A proline sat in an exposed loop of the target, a protein-tyrosine-phosphatase from Geodermatophilus, with several of the binder's aromatic rings gathered around it. That binder was a helical minibinder of 69 residues.

The target sequence: MVPSPHTQPSAAPAHVGPPTVLFVGARDAATSQMAAALLATHAAGRVHALSAGSAPAVRVDPAAVAAMAEVGIDLTTRFPKPLTADAVLVSDVVVTLGGAQPCPVLPGTRYLAWPVEDPSSRDVAGVRPVRDELDRRVRGLLTELG

The starting binder: DEPRPGETEEERRRRQRRQVKRIMRFFRKHMDYSEEFLEEVEASLVEMPPARWRRFVRDYKEFKRRVLQ

Co-folded model of the target and the binder:
């Protein structure tokens, strides 16, 4: 299997600049934060990653911070944010994560749903499988976006 | 919509604002969005640059068709 070395973002809308992916969770304190950070890290500037929550927590879960630190990604400067219309409108892809947050559907944006459970109240050991599942999905999405 | 011959940028923006009002009426009638979210959408659409606006209008027409089916 040889991946295409010339893949352009053919699945994304035509636009100038990198595609934008918005990850939406309930609290923006674990899954959406981890997914956005993983995508941003792997994309190395080729894709913009945003995160949001329908009912944002006061801070990113310490267990998520710890689990991400294990893989060299620093979440200590991240903070939970509310979902805004502008974030959806600037995004080429919106990914909703487990936890049943309705994301209003707007024209021109691709919507995906990933059934990845929010690891709220778990320790680092409980967060690791969620981090690893998000990593697999993010890498797949990045390959699709080119 | 499409550029019109002789239309100034100010006239284009005014036309865009009228089109946005029409689109917002559709959203209020057919979508279950909060008024706070709708106000945010309206603000973003009225400021949308021309190229993005034309693309949004194209995508809106398809979106509207799917909703009304």
């Amino acid at each position: 299997m040889v991946p295409s070395p010339h893949t352009q973002p053919s699945a994304a809308p035509a636009h100038v600049g990198p595609p934008t992916v918005l990850f939406v969770g309930a609290r923006d304190a674990a899954t959406s934060q981890m997914a956005a950070a993983l995508l941003a890290t792997h994309a190395a500037g080729r894709v913009h990653a945003l995160s949001a929550g329908s009912a944002p927590a006061v801070r990113v879960d310490p267990a998520a911070v710890a689990a991400m630190a294990e893989v060299g990604i620093d979440l200590t400067t991240r903070f939970p944010k509310p979902l805004t219309a502008d974030a959806v409108l600037v995004s080429d892809v919106v990914v909703t994560l487990g936890g049943a947050q309705p994301c209003p559907v707007l024209p021109g944006t691709r919507y995906l749903a990933w059934p990845v459970e929010d690891p709220s109240s778990r320790d680092v050991a409980g967060v690791r499988p969620v981090r690893d599942e998000l990593d697999r999905r993010v890498r797949g999405l990045l390959t699709e976006l080119g | 919509d499409e550029p019109r011959p002789g239309e100034t940028e100010e006239e284009r923006r005014r036309r865009q604002r009228r089109q946005v009002k029409r689109i917002m009426r559709f959203f209020r009638k057919h979508m279950d969005y909060s008024e706070e979210f709708l106000e945010e959408v309206e603000a973003s659409l009225v400021e949308m640059p021309p190229a993005r606006w034309r693309r949004f209008v194209r995508d809106y027409k398809e979106f509207k068709r799917r909703v009304l089916q």

The proline was the target's P107, part of a nonpolar stretch with P104, V105 and L106, beside a helix carrying A85 and L89. Every structure and binding outcome here was computed, with no experimental measurement behind it. Each variant was built from and compared with the best design so far, called the reference.

## Variant 1: V41Y

Upon the edit V41Y, the complex was predicted to form far less readily. In the binder's second helix, V41 had rested against the target's A85 and L106. With tyrosine there, the binder could not be placed reliably, perhaps because a long ring did not fit a space suited to valine.

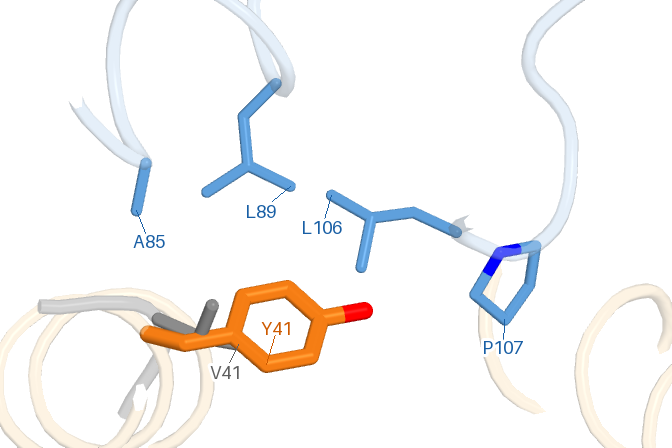
V41Y near the target's A85, L89, L106 and P107, with the old side chain gray, the new one orange and target residues blue. These views use one predicted model apiece and draw its polar contacts as dashes; the text counts only contacts that most of the models share.

## Variant 2: Y33Q and E40Y

The predicted verdict on Y33Q with E40Y was much weaker binding. The binder's loop residue Y33 had covered the target's P104 and L106 and hydrogen-bonded to the backbone of V105. E40, in the second helix, had bonded to the backbone of the target's A85. The variant had no dependable bound position, and either edit could have been responsible.

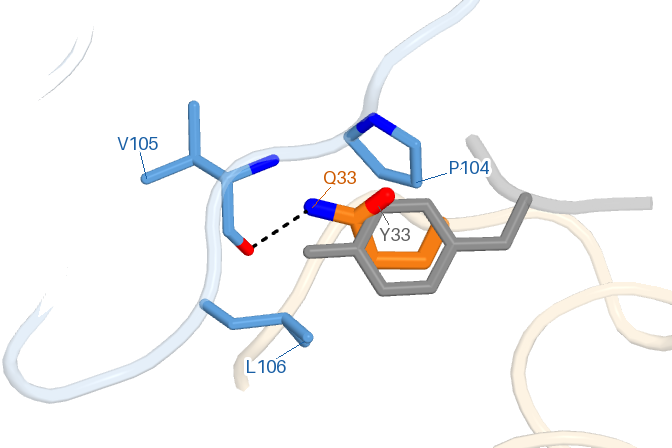
Y33Q beside the target's P104, V105 and L106.

## Variant 3: E47K and D59A

E47K and D59A, applied together, yielded a tighter predicted binder. Position 47, in the binder's second helix, made no consistent contact before or after. In the third helix, D59 had lain against the target's P107 and G108, while alanine touched only P107. The binder's R55 also gained contact with the target's H15.

Removing a charge from beside a nonpolar proline may have helped, as may the more positive binder, but the edits were not separated. Both were carried into the new reference.

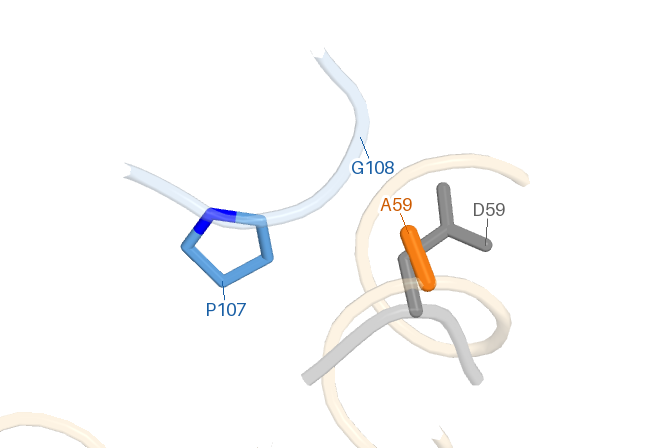
D59A next to the target's P107 and G108.

## Variant 4: F37Y and S44F

When F37Y and S44F were introduced, modelled binding weakened sharply. Both sat in the binder's second helix, F37 against the target's A85, P104 and L106, and S44 against D86. No trustworthy complex emerged. A hydroxyl in nonpolar surroundings or a bulky ring beside the aspartate could each have been the trouble.

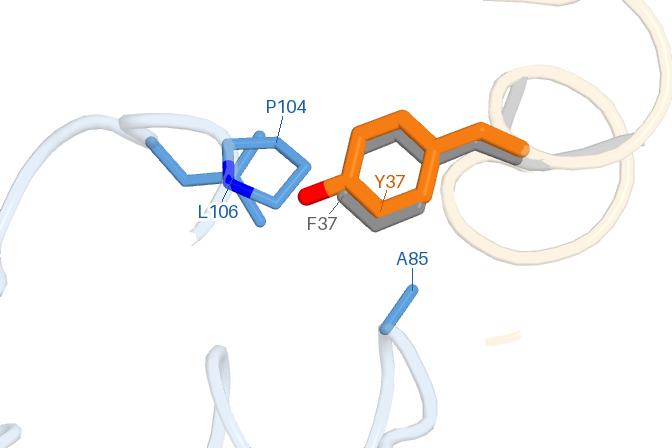
F37Y, laid onto the earlier design's pose, with the target's A85, P104 and L106.

## Variant 5: Y33M and F63Y

Against the reference, Y33M with F63Y was predicted to bind worse. Methionine in the binder's loop still covered the target's P104 and L106, but lost tyrosine's hydrogen bond to the V105 backbone. In the third helix, F63 had touched the target's L106 and P107, whereas Y63 touched only P107. The binder's R55 also left the target's H15. The missing hydrogen bond was one plausible cost among several.

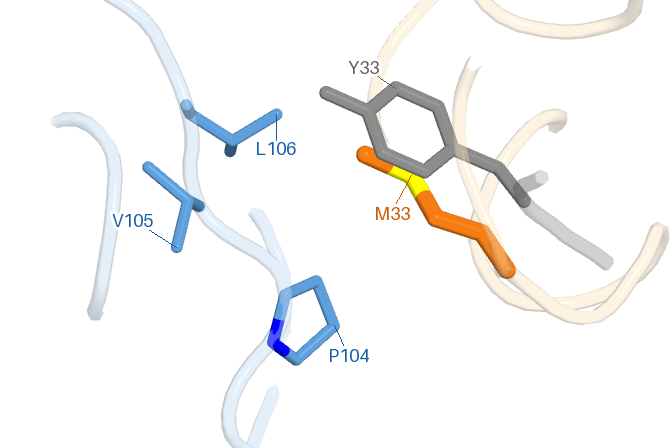
Y33M alongside the target's P104, V105 and L106.

## Variant 6: R66E

With R66E, the complex was predicted to form about as readily as before. R66, late in the binder's third helix, had no regular partner, and glutamate only grazed the target's T7 and Q8. The binder's K47 gained a salt bridge to the target's D86, while R55 lost its bridge to D92 and its contact with H15. These shifts may have cancelled out or simply mattered little. The reference kept R66.

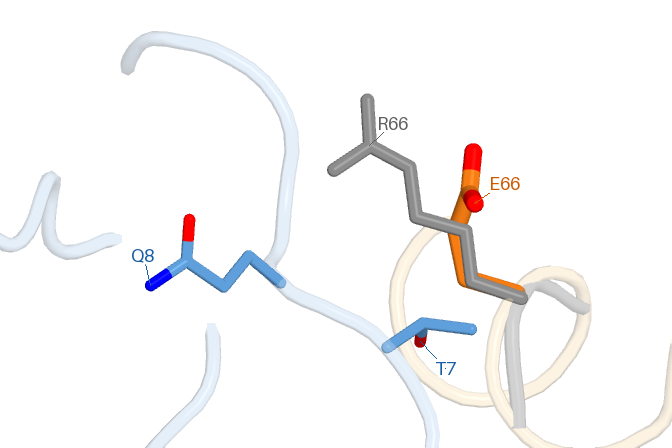
R66E near the target's T7 and Q8, with the old binder laid onto the new pose.

## Variant 7: F63M

For F63M, the computed verdict was weaker binding. Like tyrosine before it, methionine at this third-helix position kept the target's P107 but lost L106. This time the edit stood alone, so nonpolar character was evidently not enough. A flat, rigid ring without a hydroxyl may have suited the loop best.

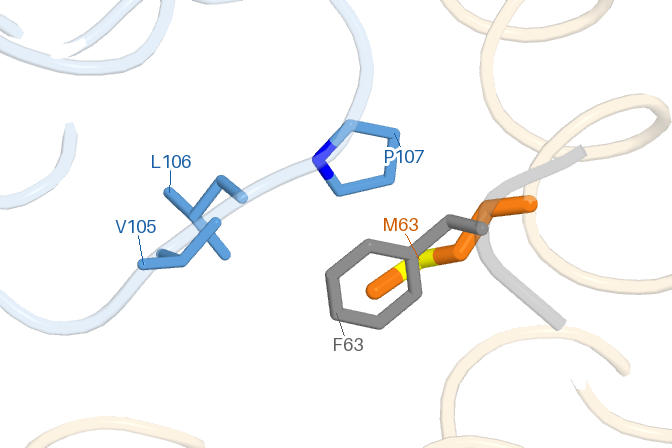
F63M by the target's V105, L106 and P107.

## Variant 8: F37M and L45W

Applying F37M and L45W gave a far looser predicted binder. Along the binder's second helix, F37 had met the target's A85, P104 and L106, and L45 had met L89. The modelling found no convincing arrangement for the variant. Losing a ring at 37 could have left a gap, and adding one at 45 could have caused crowding.

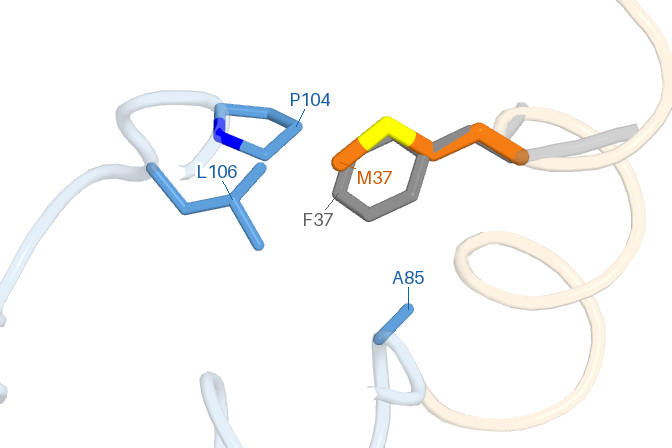
F37M with the target's A85, P104 and L106, the variant laid onto the earlier design's pose.

## Variant 9: F56Y

Once F56Y was introduced, predicted binding fell steeply. F56, in the binder's third helix, had spanned the target's L89 and P107, linking its helix and loop. Tyrosine met V105 and P107 instead, and the whole binder shifted. Its Y33 lost the target's L106, its R52 lost V90, and its R55 lost the salt bridge to D92.

The only chemical difference was a hydroxyl. Burying one without a hydrogen-bond partner is costly, which could explain the move.

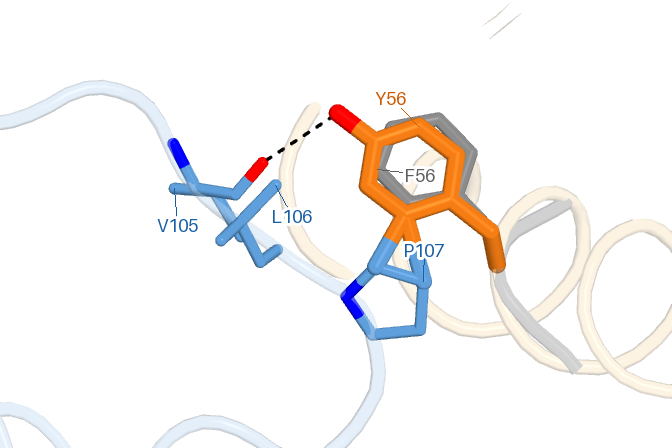
F56Y with the target's V105, L106 and P107, the old binder laid onto the new pose.

## Variant 10: Y33E and A59P

Compared with the reference, Y33E with A59P came out far worse in predicted binding, with no reliable placement on the target. Glutamate put a charge in the binder's loop where tyrosine had covered the target's P104 and L106 and bonded to V105. Proline, which tends to break helices, replaced the third-helix alanine facing the target's P107. Either could have sufficed.

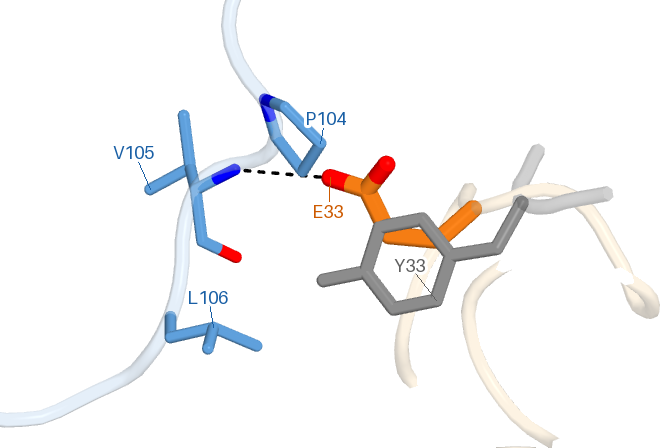
Y33E near the target's P104, V105 and L106.

## Variant 11: L45M and R55S

After L45M and R55S, the modelled complex formed less readily. In the binder's second helix, methionine failed to keep leucine's contact with the target's L89. In the third, R55 had leaned on and hydrogen-bonded to the target's H15 and formed a salt bridge with D92. The short, uncharged serine merely brushed A14. Nonpolar and polar contacts vanished together, so the cost could not be divided between them.

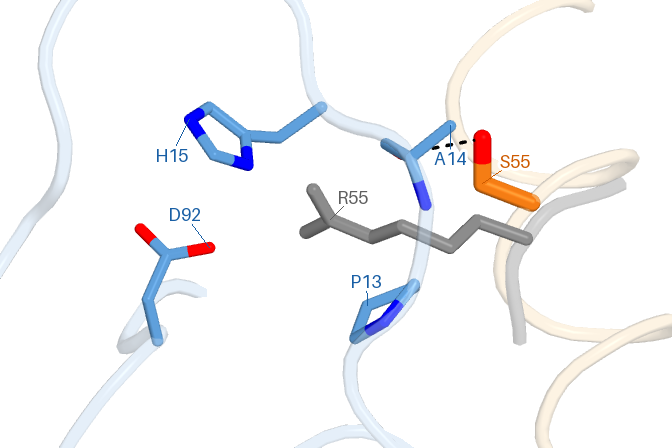
R55S with the target's P13, A14, H15 and D92.

## Variant 12: F37W

The predicted verdict on F37W was improved binding. Tryptophan, in the binder's second helix, kept phenylalanine's contacts with the target's A85, P104 and L106 and also reached T84 and V88. Its larger ring probably filled the space between the target's helix and loop more completely. The gain came even though the binder's R55 lost contact with the target's H15. This variant became the reference, carrying W37 along with K47 and A59.

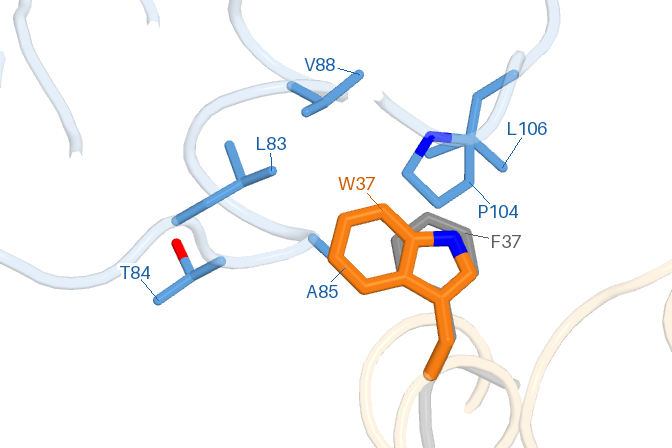
F37W among the target's L83, T84, A85, V88, P104 and L106.

## Variant 13: V41I and R52F

V41I and R52F together made a looser predicted binder. Isoleucine in the second helix touched the target's L106 as valine had, but the binder's neighbouring W37 lost that contact. In the third helix, R52 had touched the target's V90 and hydrogen-bonded to the backbone of L89. Phenylalanine kept V90 and spread over P13, A14, H15 and V16, but gave up the bond. The extra contact near the target's N-terminus apparently did not repay what was lost at the main site.

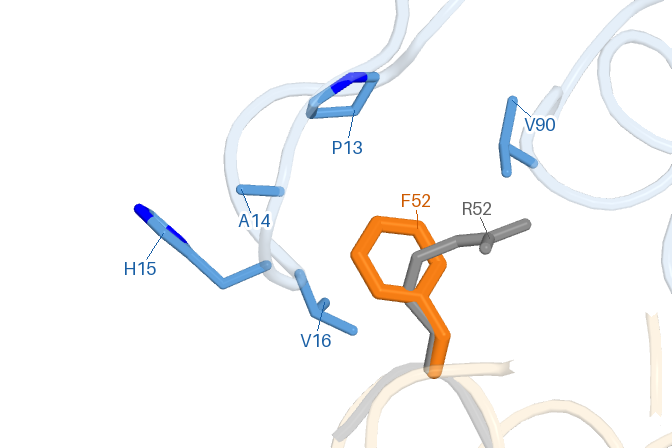
R52F with the target's P13, A14, H15, V16 and V90, the old binder laid onto the new pose.

## Variant 14: E40P and R55K

With E40P and R55K introduced, computed binding weakened greatly. Proline lost glutamate's hydrogen bond to the target's A85 backbone, hardly touched that residue, and may have distorted the binder's second helix. The binder's Y33 also slipped off the target's L106. In the third helix, K55 formed a salt bridge with the target's D92, which R55 had only skimmed in this reference. Proline was the likelier cause, though it was not tested alone.

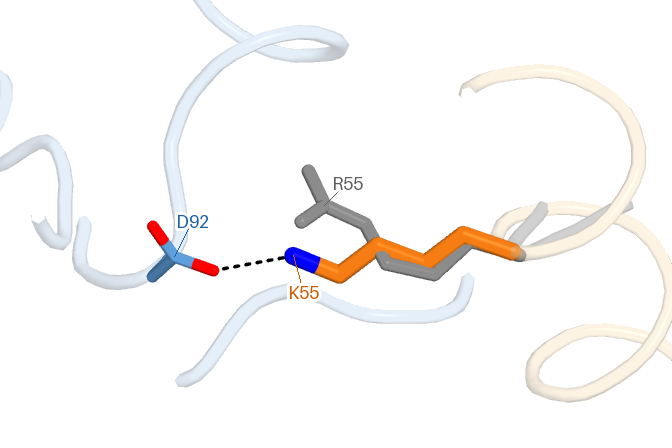
R55K beside the target's D92.

## Variant 15: S44L and R52I

Set against the reference, S44L with R52I was predicted to bind much worse. The binder's second-helix S44 had hydrogen-bonded to the target's D86, while leucine pressed against A85, D86 and L89 without that bond. Third-helix I52 touched the target's H15 in place of arginine's hold on V90 and the L89 backbone.

The binder's E40 gained contact with the target's T84 and A85, and F63 with V105, but L45 lost L89. The added packing seemed a poor trade for the hydrogen bonds.

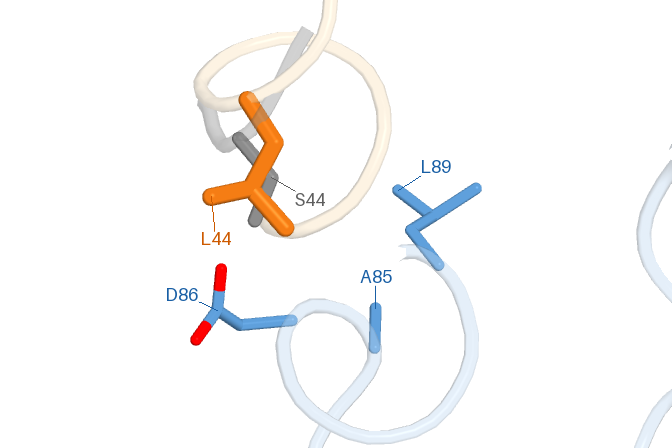
S44L against the target's A85, D86 and L89.

## Variant 16: W37F and A59D

Upon W37F and A59D, the complex was predicted to form much less readily. These edits restored the starting residues in the binder's second and third helices. F37 kept the target's A85, P104 and L106 but no longer reached T84 or V88. D59 again lay against the target's P107 and G108, and the binder's F63 picked up V105. The result agreed with the earlier gain from tryptophan, but did not isolate the effect of position 59.

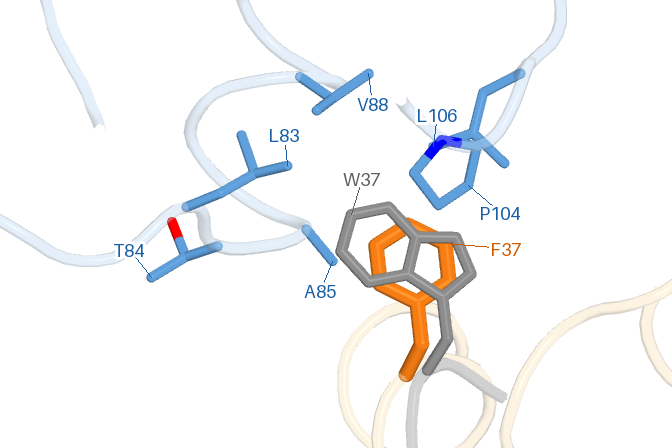
W37F amid the target's L83, T84, A85, V88, P104 and L106.

## Variant 17: S44I

The computed verdict on S44I was a large loss of binding. Like leucine, isoleucine in this second-helix spot touched the target's A85, D86 and L89 but could not hydrogen-bond to D86. The binder's L45 again lost the target's L89, and R52 lost V90. This edit stood alone, and the phenylalanine and leucine variants fitted the same reading: a bulky nonpolar group here probably crowded its neighbours and deprived the aspartate of a partner.

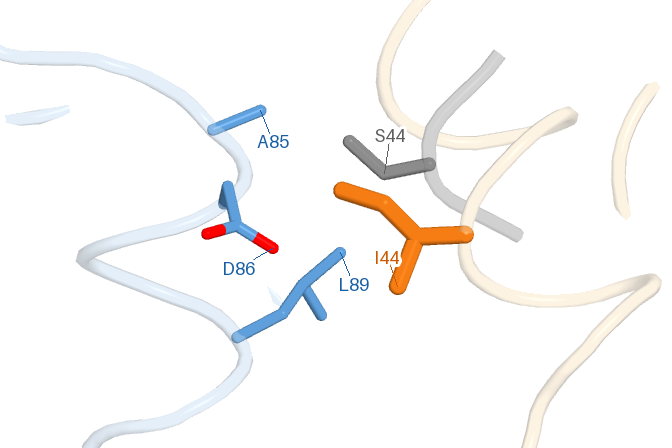
S44I next to the target's A85, D86 and L89.

## What the target wants

The best design was variant 12, carrying F37W, E47K and D59A. It was predicted to bind far better than the start, with a confidently modelled interface.

Its sequence: DEPRPGETEEERRRRQRRQVKRIMRFFRKHMDYSEEWLEEVEASLVKMPPARWRRFVRAYKEFKRRVLQ

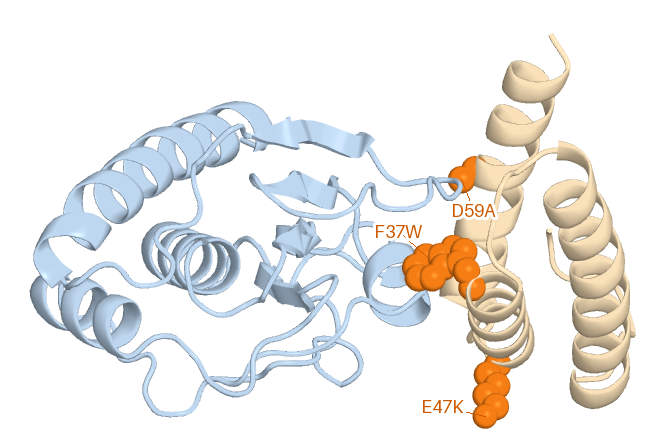
The whole final complex, with the target pale blue, the binder pale orange and side chains that differ from the start as orange spheres.

The predictions favored a nonpolar core over the target's L89 and its P104 to P107 loop. The binder's position 37 did best with tryptophan, reaching from that loop to the target's helix. Compact V41 met the target's L106, and L45 met L89. The binder's F27, F56, A59, Y60 and F63 surrounded P107. Phenylalanine was preferred at 56 and 63, although the contacts did not fully explain 63, since in the final design it too touched only P107. Alanine at 59 was favored only in combination, and 27 and 60 were never varied.

Around that core, the predictions favored keeping the binder's hydrogen bonds: Y33, E40 and R52 to the backbone of the target's V105, A85 and L89, and a small, polar S44 to D86. The evidence was clearest at 44, as the others were changed only in paired edits. Salt bridges came and went without tracking the outcome.

The predictions argued against tyrosine at binder positions 41 and 56, methionine at 63, bulky nonpolar residues at 44 and, less directly, proline within the binder's helices. Extra bulk was favored only at 37, where the larger ring added to the contacts already there.